# Side-chain choices for a nanobody against bacterial ribonuclease P protein

Target, the protein component of bacterial ribonuclease P: MLAKYYKLNIAEFIKKRPSFVKKGPFFAVKIAANGLSYSRFGVVVGKKVNKRATERNKIKRIFYEAIRVRNLQNIAGNDVLIIVYPEINQFAREEVIKAVKGYEFV

Starting nanobody (VHH): QVQLVESGGGLVQAGGSLRLSCAASGFTSSIIQMNWFRRAPGKEREFVAAIKWAGGGTFYTDSVQGRFTISRDHAKNTVSLQMNSLRPEDTAVYYCAAAVTIGGDVDIYWGQGTRVTVSA

The site combines target strand residues, including Phe20, Ala33 and Asn78, with loops around Gly35 and Ile75 and a helical stretch around Arg70. The nanobody meets it with all three CDR loops and framework residues Phe37 and Phe47. Numbering is sequential along each chain and follows no antibody scheme.

Every structure and outcome here is a computational prediction, with nothing measured. Each round modifies the running best, initially the starting nanobody, and is compared with it.

## Round 1: Q33Y and G104E

With Q33Y and G104E together, predicted affinity decreases sharply, and neither is kept. Gln33 in CDR1 lies against target Ile75 and hydrogen-bonds to Asn78 and the Ala76 backbone, while Gly104 in CDR3 only grazes target Arg70. The variant cannot be placed reliably. Tyrosine may disrupt the amide's hydrogen bonds, but the two effects cannot be separated.

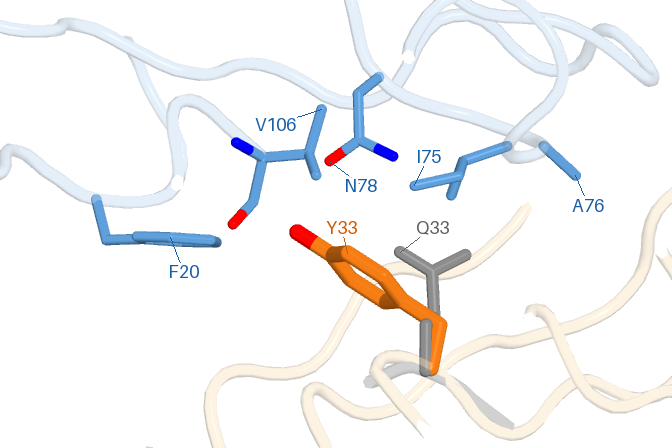
Q33Y overlaid on the earlier pose, with the old side chain gray, the new one orange and target residues, including Ile75, Ala76 and Asn78, blue. Dashes in these pictures mark polar contacts in a single prediction; some don't hold up in repeat predictions, and the text doesn't count them.

## Round 2: V106I

V106I causes a large decrease in predicted affinity, so valine stays. The binder's Val106, in CDR3, makes a backbone-to-backbone hydrogen bond with target Arg70 and nestles against Asn71, Leu72 and Ile75. An extra carbon might crowd this spot, though there is no dependable structure to check.

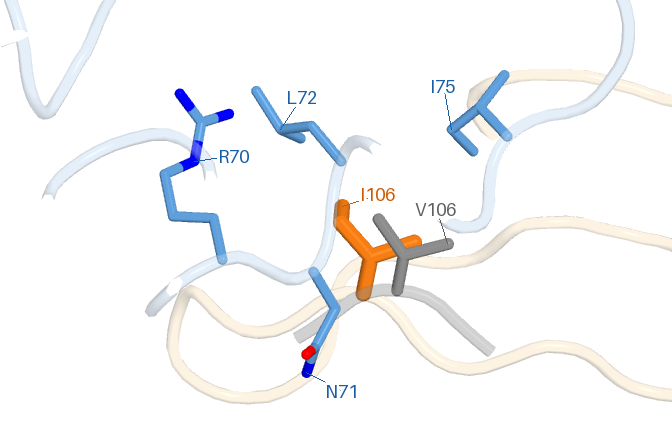
V106I beside target Arg70, Asn71, Leu72 and Ile75.

## Round 3: N35D

Predicted affinity decreases with N35D, and it is dropped. Asn35 in CDR1 has only marginal contact with target Ala76, and the variant's placement is uncertain. One possible cost is putting a negative charge where water cannot easily reach it.

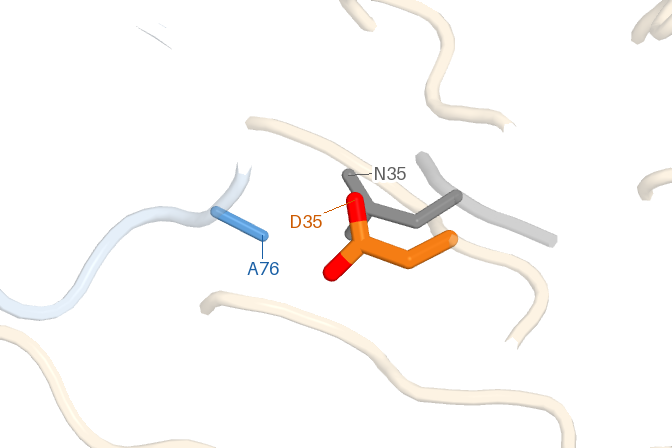
N35D near target Ala76.

## Round 4: G104Y

G104Y increases predicted affinity and becomes the running best. Where glycine only brushes target Arg70, the tyrosine makes a backbone hydrogen bond to it and rests against Arg70, Lys101 and Gly102. These added contacts plausibly help in this version of CDR3.

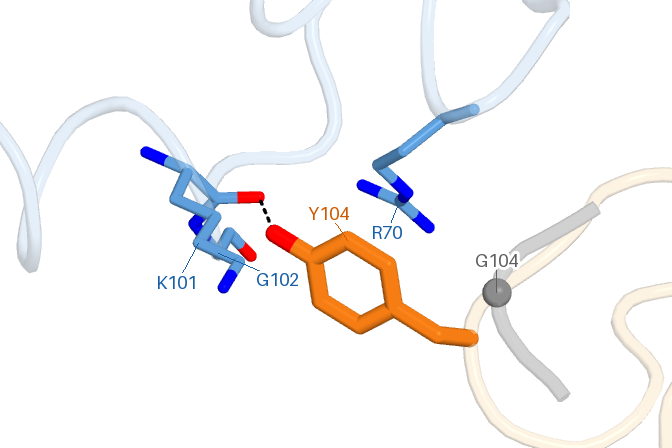
G104Y with target Arg70, Lys101 and Gly102.

## Round 5: Y104W

Y104W leaves predicted affinity essentially unchanged, so tyrosine stays. Tryptophan lacks the hydrogen bond and only skims target Arg70 and Lys101. Since it does about as well, tyrosine's particular contacts are probably not the whole explanation for the previous gain.

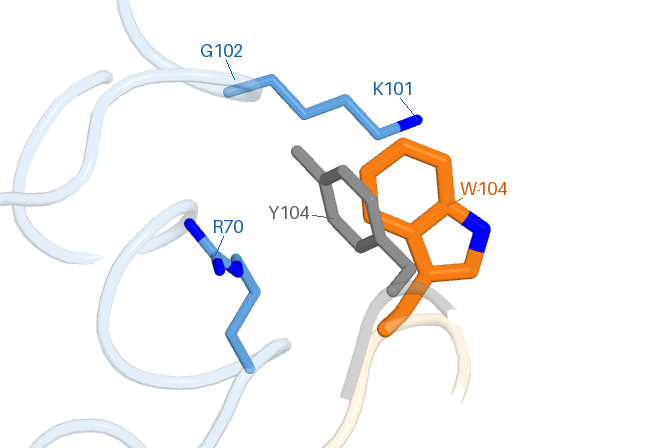
Y104W with target Arg70, Lys101 and Gly102.

## Round 6: G57R and Y104G

Combining G57R with Y104G decreases predicted affinity greatly, and the pair is discarded. It puts a long, charged side chain in CDR2, where glycine lightly touches target Phe20, and removes the ring lying against target Arg70, Lys101 and Gly102. No trustworthy pose emerges, and either substitution could be responsible.

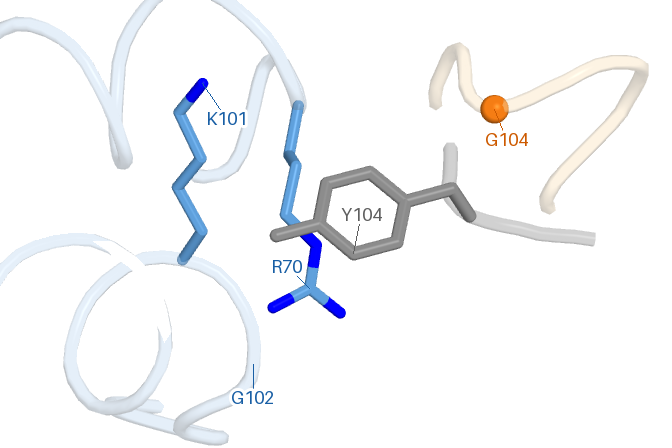
Y104G near target Arg70, Lys101 and Gly102.

## Round 7: I32V

After I32V, predicted affinity decreases steeply, so isoleucine is retained. Ile32 in CDR1 makes only glancing contact with target Ile75, Glu104 and Val106, and the variant has no reliable placement. Such light contacts do not explain so large a loss.

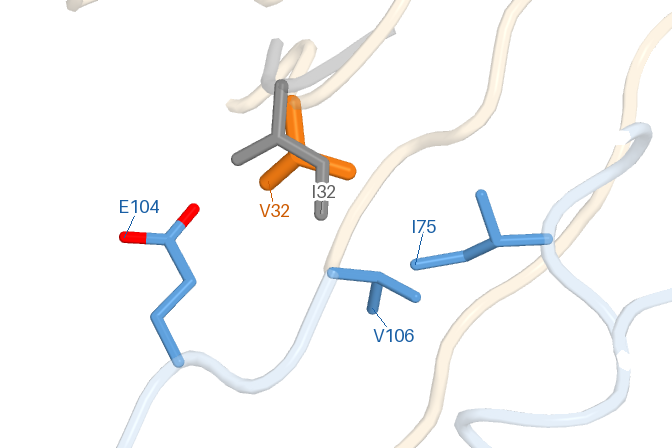
I32V near target Ile75, Glu104 and Val106.

## Round 8: K52W

K52W brings a large decrease in predicted affinity and is rejected. Lys52 in CDR2 lies against target Phe20 and hydrogen-bonds to Asn78. The variant's pose is unresolved, but a rigid indole seems a poor substitute for a flexible hydrocarbon chain with a polar tip.

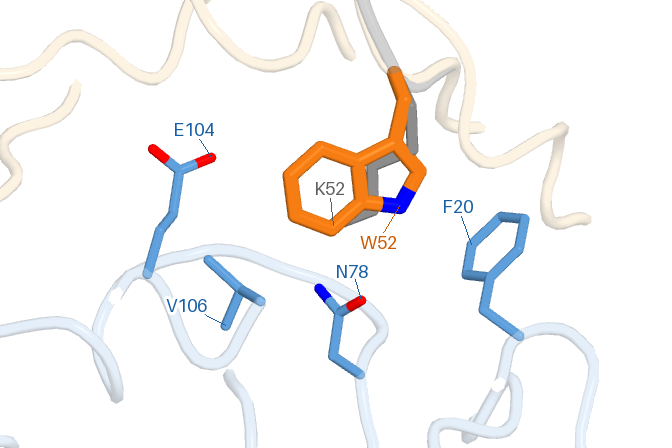
K52W overlaid on the earlier pose, with target Phe20, Asn78, Glu104 and Val106.

## Round 9: F59V

Predicted affinity decreases sharply with F59V, leaving the running best as it is. Phe59 in CDR2 spans target Phe20, Ala33, Gly77 and Asn78. Valine is probably too short to cover that surface, although the variant cannot be positioned with confidence.

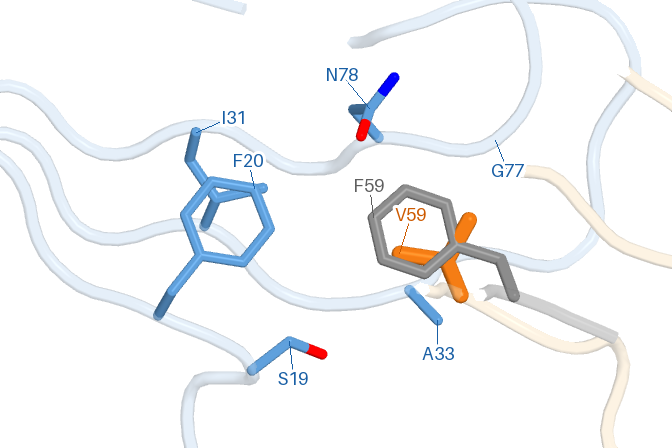
F59V facing target Phe20, Ala33, Gly77 and Asn78.

## Round 10: D105S

With D105S, predicted affinity increases, and Ser105 joins Tyr104 in the running best. This CDR3 position grazes target Val69 and Arg70 before and after, with serine also brushing Asn71. Meanwhile, the binder's Val106 loses contact with target Leu72. The contacts explain little, so the benefit may come from removing a charge or changing the loop's preferred shape.

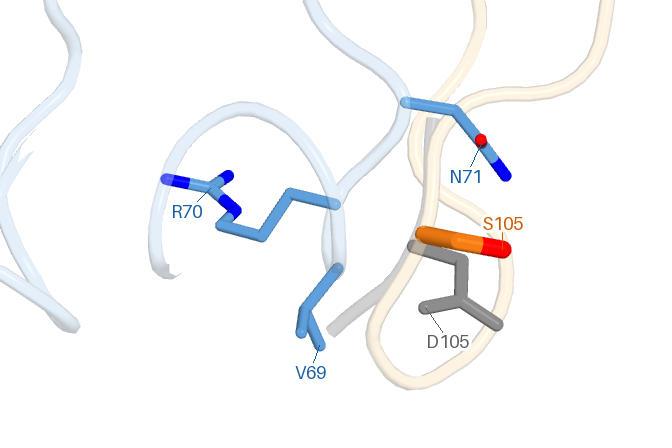
D105S beside target Val69, Arg70 and Asn71.

## Round 11: V106I

On the updated design, V106I decreases predicted affinity and is not kept. Isoleucine preserves the backbone hydrogen bond with target Arg70 and the contact with Ile75, and also reaches Leu72. Touching more of the target need not mean fitting it better, and both tests favor the smaller valine.

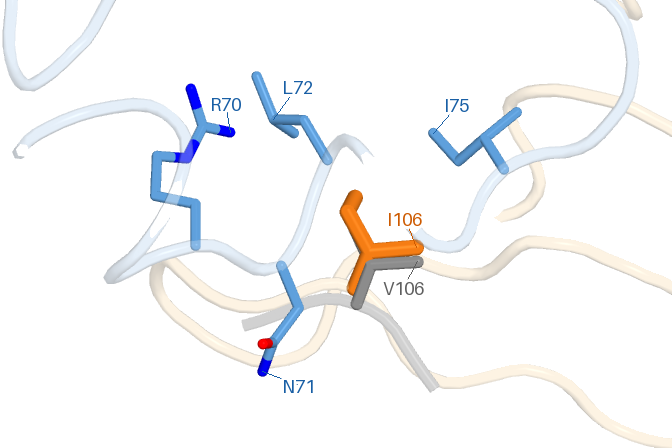
V106I among target Arg70, Asn71, Leu72 and Ile75.

## Round 12: Q33I

Q33I decreases predicted affinity by a wide margin, so glutamine stays. No convincing pose is found. Isoleucine could in principle suit target Ile75, but its side chain cannot hydrogen-bond to Ala76 or Asn78, which suggests that those polar contacts matter.

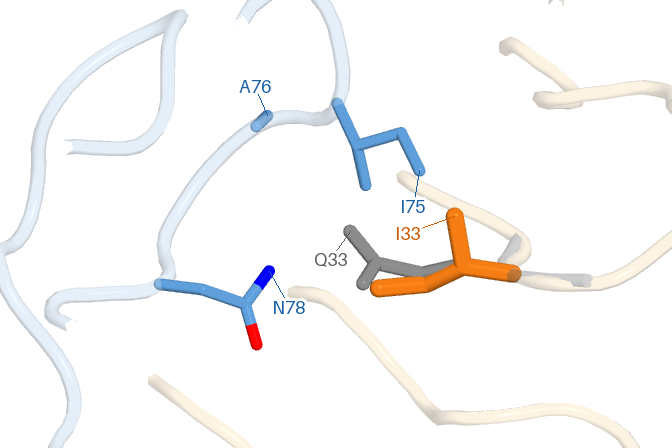
Q33I overlaid on the earlier pose, with target Ile75, Ala76 and Asn78.

## Round 13: K52W

Repeated with Ser105 present, K52W strongly decreases predicted affinity and is discarded. Tryptophan settles against target Ile75 and Val106, giving up lysine's contacts with Phe20 and Asn78. The binder's Gln33 also loses its contact with target Ile75 and its bond to Asn78. A few contacts form elsewhere, but apparently they cannot offset losing both hydrogen bonds to that asparagine.

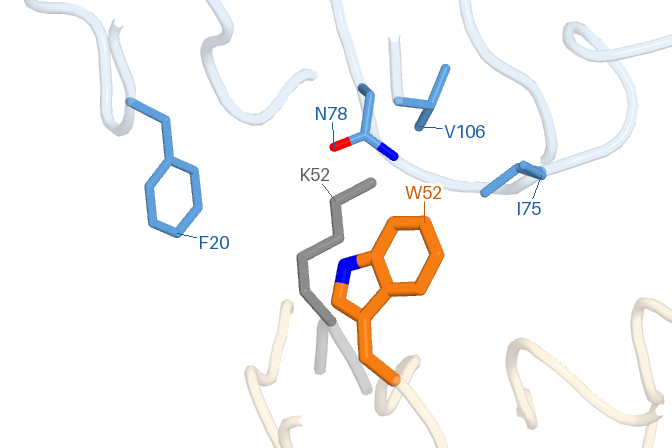
K52W with target Phe20, Ile75, Asn78 and Val106.

## Round 14: F59V

F59V on the same background produces a large decrease in predicted affinity, so phenylalanine remains. Of the ring's target contacts, valine keeps only Ala33. The binder's Gln33 and Lys52 both lose their bonds to target Asn78, and Lys52 leaves target Phe20. The ring may therefore help hold its polar neighbors in position.

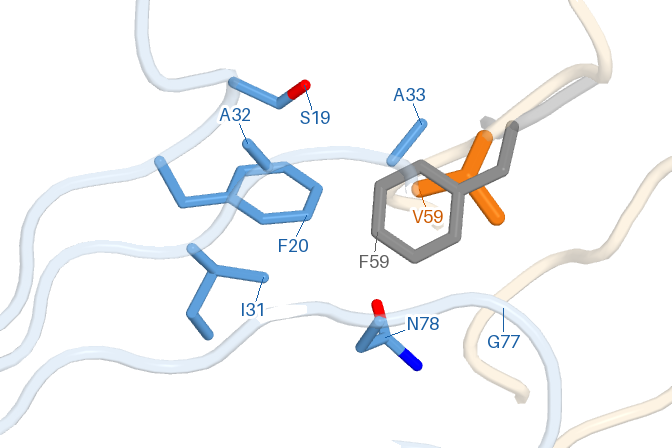
F59V with target Phe20, Ala33, Gly77 and Asn78.

## Round 15: G57I and Y104G

When G57I and Y104G are combined, predicted affinity increases, and both enter the running best. Ile57 sits against target Phe20, which the binder's Phe59 no longer contacts. Tyr104 by this stage rests on target Val69, and the glycine replacing it makes a backbone hydrogen bond to target Arg70. Nonpolar contact with Phe20 is a plausible source of the gain, but neither substitution is tested alone on this background.

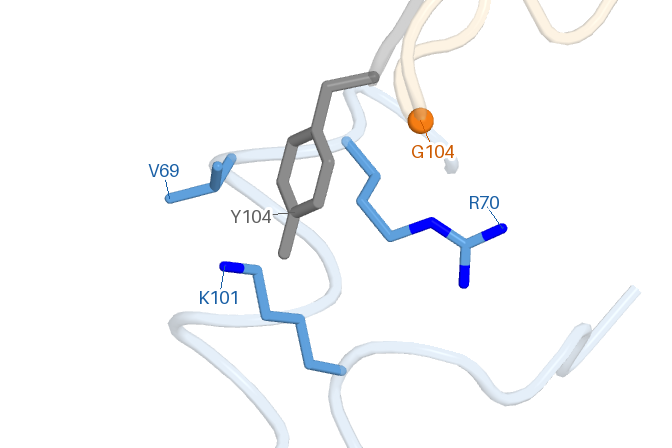
Y104G beside target Val69, Arg70 and Lys101.

## Round 16: Q33E

Q33E sharply decreases predicted affinity and is dropped. Glutamate has nearly glutamine's shape, but it is charged and lacks the amide hydrogen-bond donor. Although the pose is uncertain, the result fits a need for the amide's bonds to target Ala76 and Asn78, as do the tyrosine and isoleucine results.

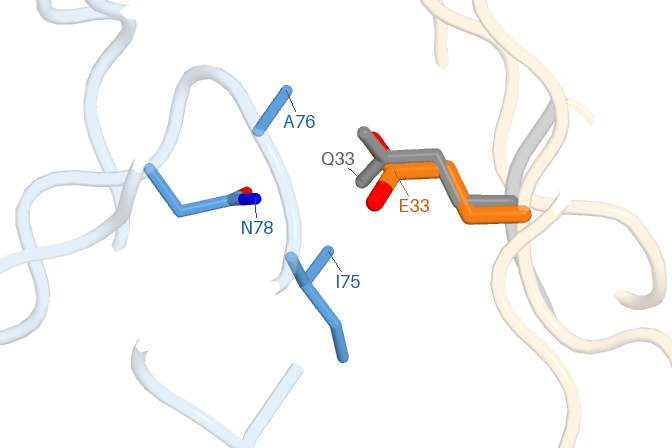
Q33E overlaid on the earlier pose, with target Ile75, Ala76 and Asn78.

## Round 17: I57R

Predicted affinity decreases with I57R, so isoleucine stays. Arginine still lies against target Phe20, but the binder's Lys52 leaves that ring and bonds to the backbone of target Val106. Both Lys52 and Gln33 lose their bonds to target Asn78. A second long, positive side chain may be displacing the lysine.

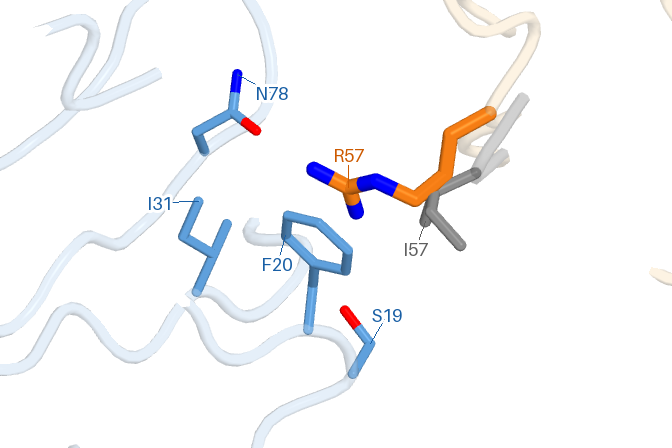
I57R near target Ser19, Phe20, Ile31 and Asn78.

## The resulting design

The best design overall comes from round 15: QVQLVESGGGLVQAGGSLRLSCAASGFTSSIIQMNWFRRAPGKEREFVAAIKWAGGITFYTDSVQGRFTISRDHAKNTVSLQMNSLRPEDTAVYYCAAAVTIGGSVDIYWGQGTRVTVSA

It differs from the start by G57I and D105S, and its predicted affinity is much higher. The interface is modelled with moderate confidence.

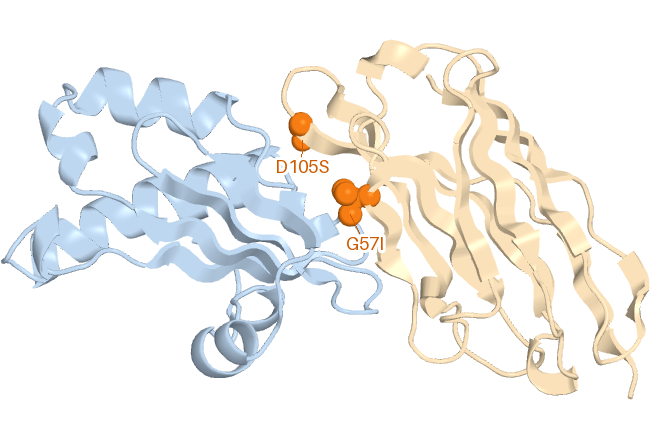
The whole complex, with the target pale blue, the binder pale orange and the G57I and D105S side chains as orange spheres.

## What this target wants from a binder

The predictions favor a polar center on target Asn78, served by binder Gln33 and Lys52. The glutamine's neutral amide also bonds to the target's Ala76 backbone, while the slender lysine lies along target Phe20. Around them, nonpolar side chains are preferred: phenylalanine at binder position 59 over target Ala33 and Gly77, and isoleucine rather than arginine at binder position 57 against target Phe20. Framework Phe37 and Phe47 cover the adjoining target loops, though neither is varied.

In CDR3, the favored design uses small residues along the target's helical stretch. Binder Gly104, Ser105 and Val106 all hydrogen-bond with target Arg70, and the serine also bonds to target Asn71. Position 104 looks dependent on context, since tyrosine helps the starting design but is absent from the best one.

The predictions argue against replacing the binder's Gln33, adding bulk at 52 or 106, shrinking 32 or 59, or placing aspartate at 35 or 105. Above all, they disfavor substitutions that gain a contact elsewhere while giving up the hydrogen bonds to target Asn78.